The surface this nanobody covered was mostly helical: a greasy patch of alanines, leucines and a tryptophan, rimmed by charged side chains. It belonged to the competence protein TfoX from Pseudomonadota, possibly just one domain of it. Every structure and binding effect described here was predicted by computer, and none was measured.

The target: MDNEAIEEMFEAVSPISIRKMFGGKGIYRDGVIFALELRDEILLKADAETAPLFSAAGARQWTYEGKKGKPVLMPYWSVPDAALDDPDEMAKWARLACEAGFRTAKT

The starting nanobody, numbered sequentially along its chain: QVQLQESGGGLVEAGGSLRLSCLGSGLTFGFMVIGWFRQAPGKEREFVASIIFRNNKTNYADSVKGRFTISRDNAKNTVYLQMSSLKPEDTAVYYCAGLTNTGTVVWGQGTQVTVSS

Predicted complex (target, then binder):
């Protein structure tokens, strides 16, 4: 996904900055990461407060295989399907991700 | 202050039915999603069912699929969980939780459901 498409998707939380990362891109607001782009998929930051509601919305948590085949659960979740075609819904999920990122950075 | 309040829990025999209600109050701008979760003694809280307010899409845990139905009444700010074909394994405290349109997460206090064999 090119940087212009990412900036359009996250217009409601503008300004953002985008940095290349190993395997994808990091998406930042005010120096705080709140989303990732990996293999053309956007993943949104969640914390303990919001993760259950990402799950309730049908989102998938980013998981990869760790040592000895143990899964590693990352604090990043797919965009809920209801938001993919609805900019107003996308704006709400994006704000939630920014707030989760900000809470995590403050600790 | 936005609140969610569960009601409708109780004791029911296996194979029976029960309807839970999740009433929202102090809220004038609605929810993005409301979900039902449950926690049995000694177990982690688990997802049960949800409804997305924008498009009324529902999601269910595999363990309740075909037995439970989530629905809403917008005029009453209420989400329902109709529970049918209840099993002893459904015994838990049931919580509703929601994400408001302003990004606030709200949890109810829980209602006990006990299914006797």
């Amino acid at each position: 996904m090119d940087n212009e498409a990412i900036e359009e998707m996250f217009e409601a939380v503008s300004p953002i900055s985008i940095r290349k990362m190993f395997g994808g891109k990091g998406i930042y607001r005010d120096g705080v990461i709140f989303a990732l782009e990996l293999r053309d998929e956007i993943l949104l930051k969640a914390d303990a407060e919001t993760a259950p509601l990402f799950s309730a919305a049908g989102a998938r948590q980013w998981t990869y295989e760790g040592k000895k085949g143990k899964p590693v659960l990352m604090p990043y979740w797919s965009v809920p399907d209801a938001a993919l075609d609805d900019p107003d819904e996308m704006a709400k999920w994006a704000r939630l991700a920014c707030e989760a990122g900000f809470r995590t950075a403050k600790t | 202050q936005v609140q969610l309040q569960e009601s409708g829990g109780g004791l029911v025999e296996a194979g029976g039915s029960l309807r839970l209600s999740c009433l929202g109050s102090g809220l004038t701008f609605g929810f993005m999603v409301i979900g039902w979760f449950r926690q049995a003694p000694g177990k982690e809280r688990e997802f049960v069912a949800s409804i997305i307010f924008r498009n009324n899409k529902t999601n269910y845990a595999d363990s309740v699929k075909g037995r439970f139905t989530i629905s809403r009444d917008n005029a009453k700010n209420t989400v329902y969980l109709q529970m049918s074909s209840l099993k002893p394994e459904d015994t838990a405290v049931y919580y509703c939780a929601g994400l408001t349109n302003t990004g606030t997460v709200v949890w109810g206090q829980g209602t006990q459901v006990t299914v006797s064999s």

Each trial made one swap in the current lead, which at first was the starting design.

Trial 1 was p.Arg54Thr, in CDR2. The arginine formed a salt bridge with the target's Asp86 and rested against Glu89. The swap was flagged as probably looser than the current lead. The variant could not be placed reliably on the target, perhaps because short, neutral threonine had no charge to offer those acids.

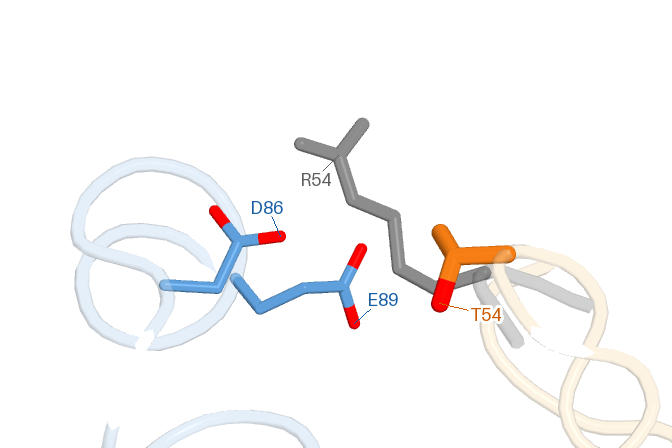
p.Arg54Thr laid onto the earlier pose near the target's Asp86 and Glu89, with the old side chain gray, the new one orange and target residues blue. Only one of the repeated predictions is pictured each time, with dashes for its possible hydrogen bonds; some don't hold up in repeat predictions, and the text doesn't count them.

Trial 2, p.Val105Lys, replaced a CDR3 valine lying against the target's Glu49 and Leu53. According to the structural model, binding decreased. No dependable pose emerged. Lysine might have paired with Glu49, but losing a compact nonpolar partner for Leu53 presumably mattered more.

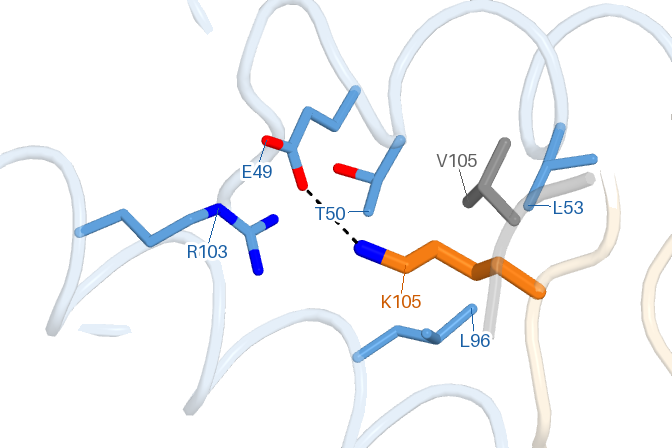
p.Val105Lys with the target's Glu49, Thr50, Leu53, Leu96 and Arg103.

Trial 3, p.Arg54Lys, returned to the arginine that met the target's Asp86 and Glu89. The variant was predicted to outperform the current lead and took its place. Lysine kept both the salt bridge and the contact with Glu89. A long, positive side chain evidently suited this acidic edge, though the contacts did not explain why lysine did better.

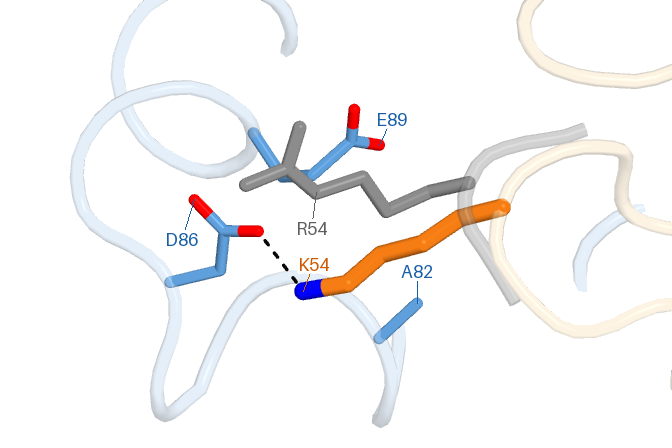
p.Arg54Lys with the target's Ala82, Asp86 and Glu89.

Trial 4, p.Val33Ile, added one carbon to a CDR1 valine that sat against the target's Ala56. With this swap, the binder was expected to bind much worse. Its position on the target became uncertain, suggesting a fit too snug for even that small addition.

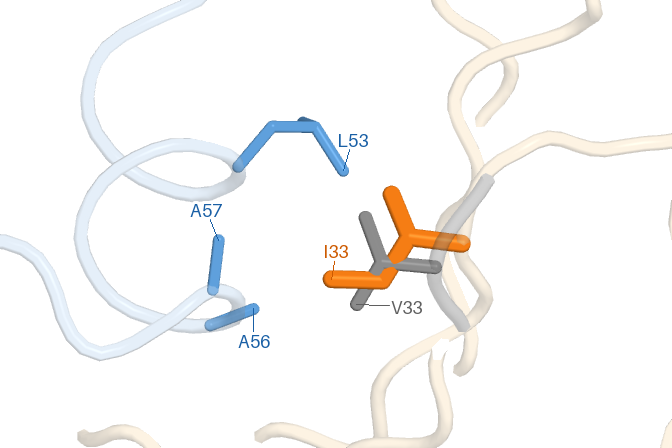
p.Val33Ile with the target's Leu53, Ala56 and Ala57.

Trial 5 was p.Asn101Leu, in CDR3, where the asparagine hydrogen-bonded to the target's Lys92. When leucine was introduced, predicted binding weakened sharply. There was no trustworthy pose to inspect, but leucine is similar in size and nonpolar, so the loss of a polar partner for the lysine was a plausible cause.

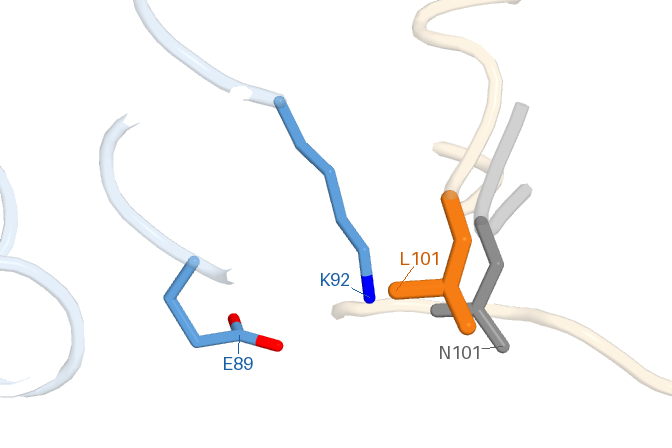
p.Asn101Leu laid onto the earlier pose near the target's Glu89 and Lys92.

Trial 6, p.Ser50Arg, changed a CDR2 serine that touched the target's Ala56 and hydrogen-bonded to its backbone. The computed call was that binding went far down. The model found no convincing arrangement, probably because arginine could not fit where the two proteins came so close.

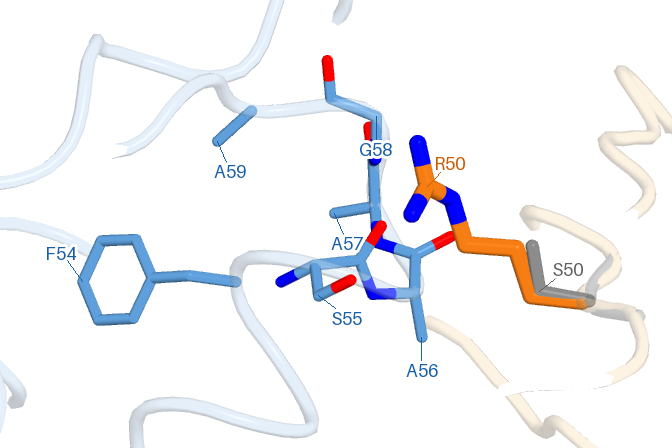
p.Ser50Arg laid onto the earlier pose near the target's stretch from Phe54 to Ala59.

Trial 7, p.Thr104Arg, altered a CDR3 threonine with no consistent contact with the target. It was flagged as probably tighter and became the current lead, alongside the earlier Lys54. The arginine made no lasting contact either, so the contacts left the gain unexplained. A longer-range attraction to the target's acidic residues was one possibility.

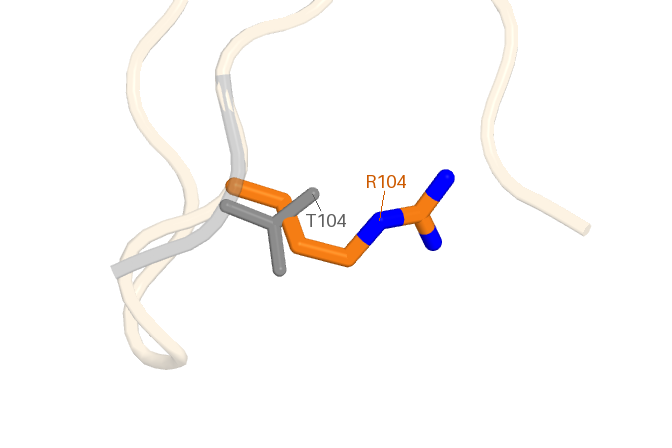
p.Thr104Arg, with no target residue close enough to draw.

Trial 8, p.Lys54Ser, replaced the lysine that paired with the target's Asp86 and leaned on Glu89. According to the model, binding decreased greatly. The binder shifted, and the serine only grazed the target's Ala82. Like threonine, it seemed to lack the reach and charge to hold the acidic edge.

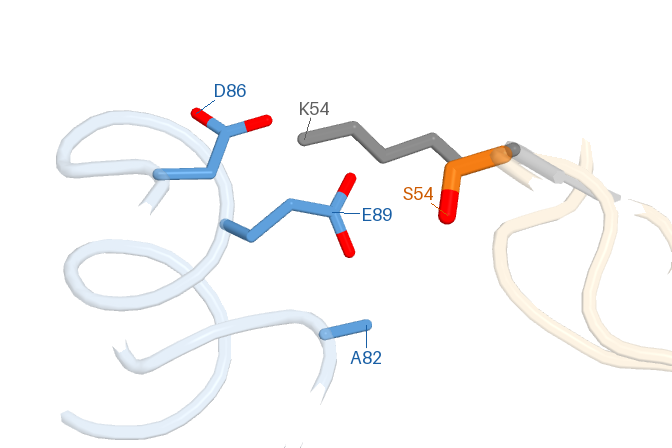
p.Lys54Ser with the target's Ala82, Asp86 and Glu89.

Trial 9, p.Gly103Tyr, put a ring on a CDR3 glycine that just brushed the target's Leu96. The variant was predicted to underperform the current lead. Yet the tyrosine lay against the target's Lys92, Arg95 and Glu99, and hydrogen-bonded to Arg95. Those added contacts did not account for the decline; perhaps the loop depended on glycine's flexible backbone.

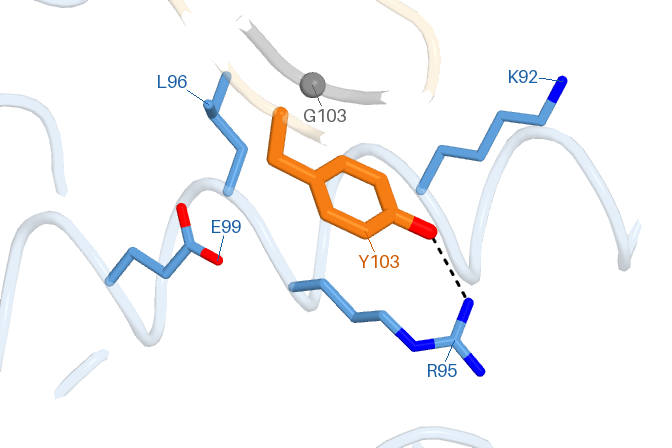
p.Gly103Tyr with the target's Lys92, Arg95, Leu96 and Glu99.

Trial 10 was p.Asn101Asp. In the current lead, this asparagine made only glancing contact with the target's Lys92. With aspartate there, the binder was expected to bind about equally well, and the swap was not kept. Asp101 rested against Lys92 without forming a salt bridge, while the binder's Val105 picked up the target's Thr50. Together with the leucine result, this suggested that polarity mattered here and that a negative charge added little.

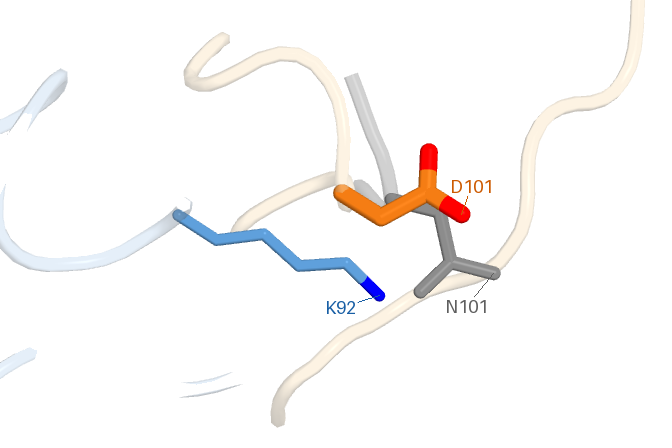
p.Asn101Asp with the target's Lys92.

Trial 11, p.Met32Phe, changed a CDR1 methionine nestled against the target's Lys92 and Trp93. When phenylalanine was introduced, predicted binding weakened severely. The complex could not be modelled with confidence. Both residues are hydrophobic, but a rigid ring may have been unable to follow a surface that methionine could bend around.

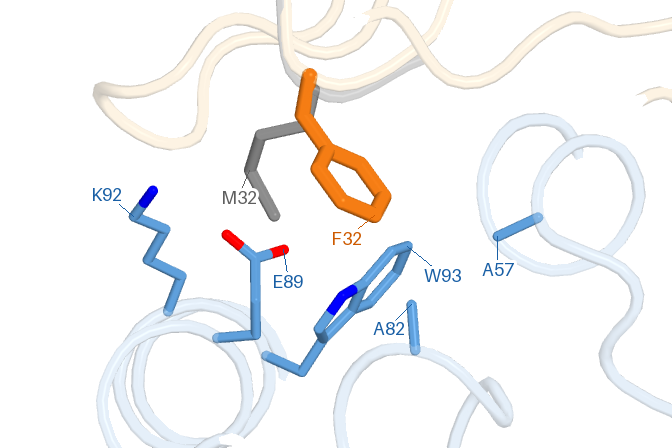
p.Met32Phe laid onto the earlier pose near the target's Ala57, Ala82, Glu89, Lys92 and Trp93.

Trial 12, p.Ser50Ile, revisited the serine that lay against the target's Ala56 and bonded to its backbone. The computed call was a steep drop in binding. No reliable pose was found. Isoleucine differs chemically from arginine, but both are larger than serine, which pointed to crowding.

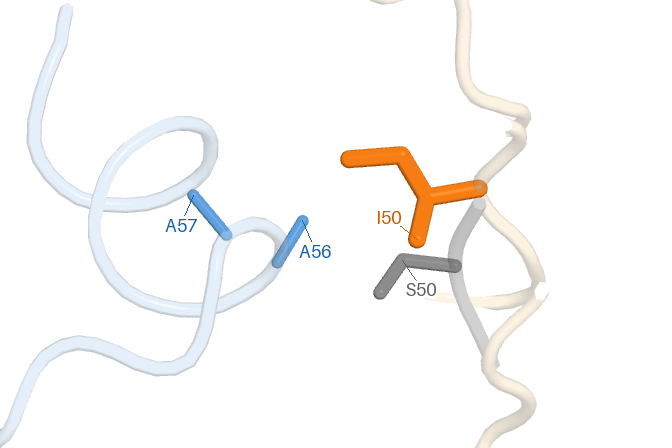
p.Ser50Ile with the target's Ala56 and Ala57.

Trial 13, p.Ile52Ser, replaced a CDR2 isoleucine that covered the target's Ala57. It was flagged as probably much looser than the current lead. The binder had no well-defined placement, and a small polar serine likely left that nonpolar spot poorly filled.

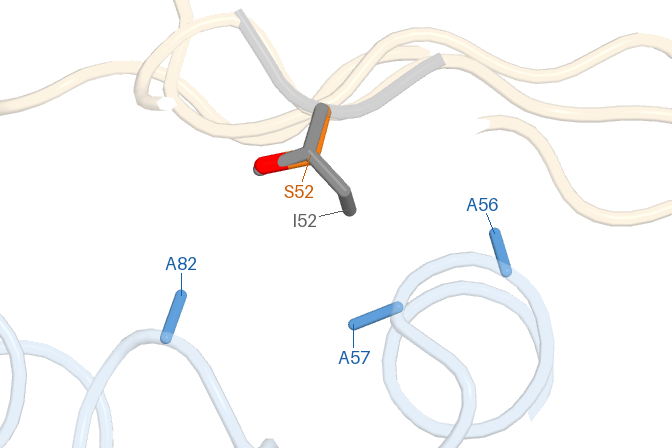
p.Ile52Ser with the target's Ala56, Ala57 and Ala82.

Trial 14, p.Lys54His, again changed the lysine that met the target's Asp86 and Glu89. According to the model, binding fell a long way. The nanobody adopted a different pose, with the histidine against the target's Trp62 and hydrogen-bonded to the backbone of Thr63. Shorter and mostly uncharged at neutral pH, histidine apparently could not anchor it at Asp86.

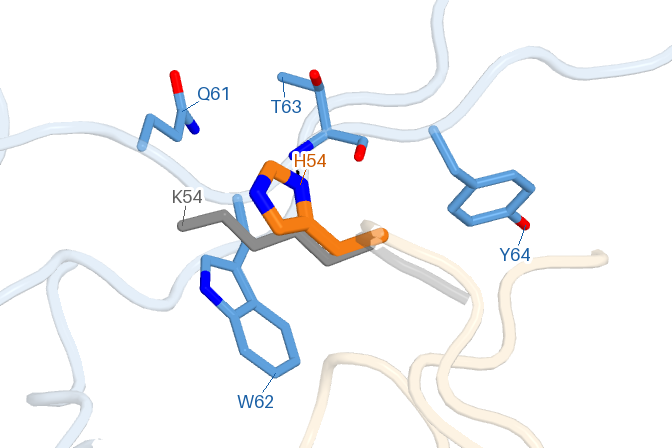
p.Lys54His with the old binder laid onto the new pose, near the target's Gln61, Trp62, Thr63 and Tyr64.

Trial 15, p.Ser50Gly, removed the side chain that touched the target's Ala56 and hydrogen-bonded to its backbone. The variant was predicted to outperform the current lead by a wide margin and replaced it. Glycine only skimmed Ala56, but the binder's Val33 gained contacts with the target's Leu53, Ala57 and Trp93. Clearing space seemed to let the nanobody settle closer onto the hydrophobic patch, which was worth more than the hydrogen bond. That reading also fitted the results with arginine and isoleucine.

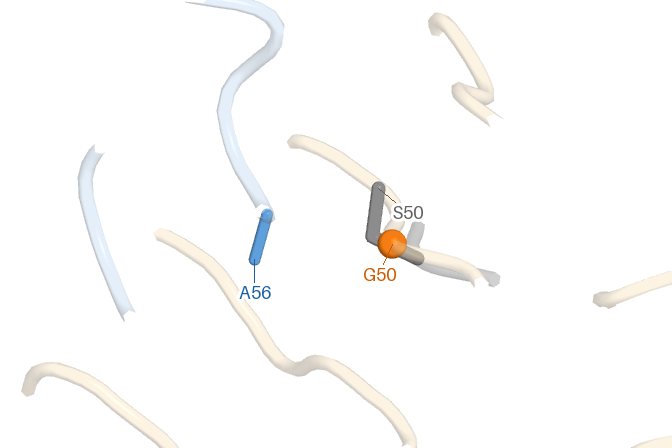
p.Ser50Gly with the target's Ala56.

Trial 16, p.Gly35Met, changed a CDR1 glycine in faint contact with the target's Ala56. With this swap, the binder was expected to bind far worse. No credible pose remained, suggesting that the glycine had been leaving room for the target's helix.

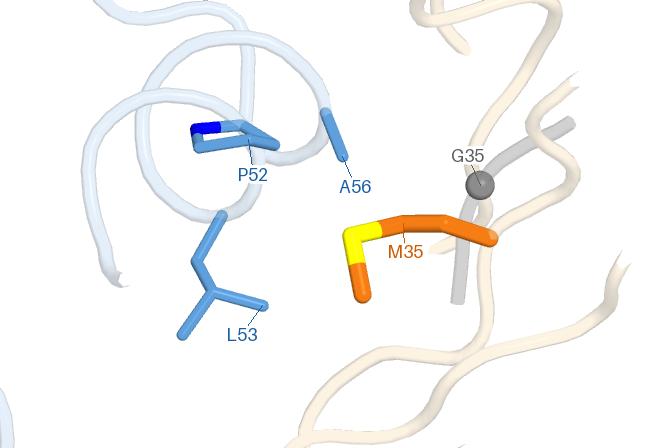
p.Gly35Met with the target's Pro52, Leu53 and Ala56.

Trial 17, p.Gly35Gln, placed a polar side chain on that same glycine beside the target's Ala56. When it was introduced, predicted binding weakened heavily, and the pose was again uncertain. Since polar and nonpolar replacements fared alike, size was the likely problem.

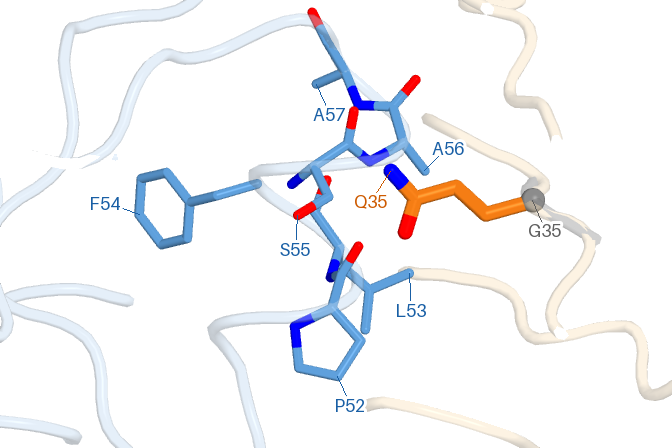
p.Gly35Gln laid onto the earlier pose near the target's stretch from Pro52 to Ala57.

The best design overall came from trial 15 and carried p.Ser50Gly + p.Arg54Lys + p.Thr104Arg. It was predicted to bind far better than the start, with a confidently modelled interface.

Its sequence: QVQLQESGGGLVEAGGSLRLSCLGSGLTFGFMVIGWFRQAPGKEREFVAGIIFKNNKTNYADSVKGRFTISRDNAKNTVYLQMSSLKPEDTAVYYCAGLTNTGRVVWGQGTQVTVSS

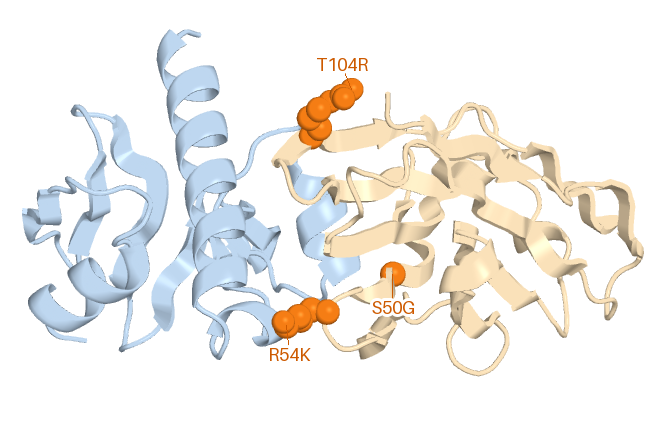
The whole final complex, with the target pale blue, the binder pale orange and the side chains that differ from the start as orange spheres.

The predictions favored a close, largely nonpolar fit over the target's helix from Pro52 to Ala57 and the neighboring Trp93 and Leu96. On the binder, that meant glycine at 35 and 50 to leave room for the target's Ala56, valine at 33, flexible methionine at 32, and hydrophobic Ile52 and Val105. The binder's Leu99, Phe37, Phe47 and Trp107 completed this surface, though none was varied.

At the rim, they favored a long, positive side chain at binder position 54, preferably lysine, for the target's Asp86, and a polar one at 101 facing the target's Lys92. The final model also paired the binder's Lys57 with the target's Asp81, and bonded the binder's Asn59 to the backbone of the target's Ala56. Arginine at binder position 104 was favored without any direct contact. What the predictions disfavored was added bulk near the target's Ala56, short or neutral residues opposite its Asp86, polar replacements at binder positions 52 and 105, and tyrosine at 103, despite the extra contacts it made.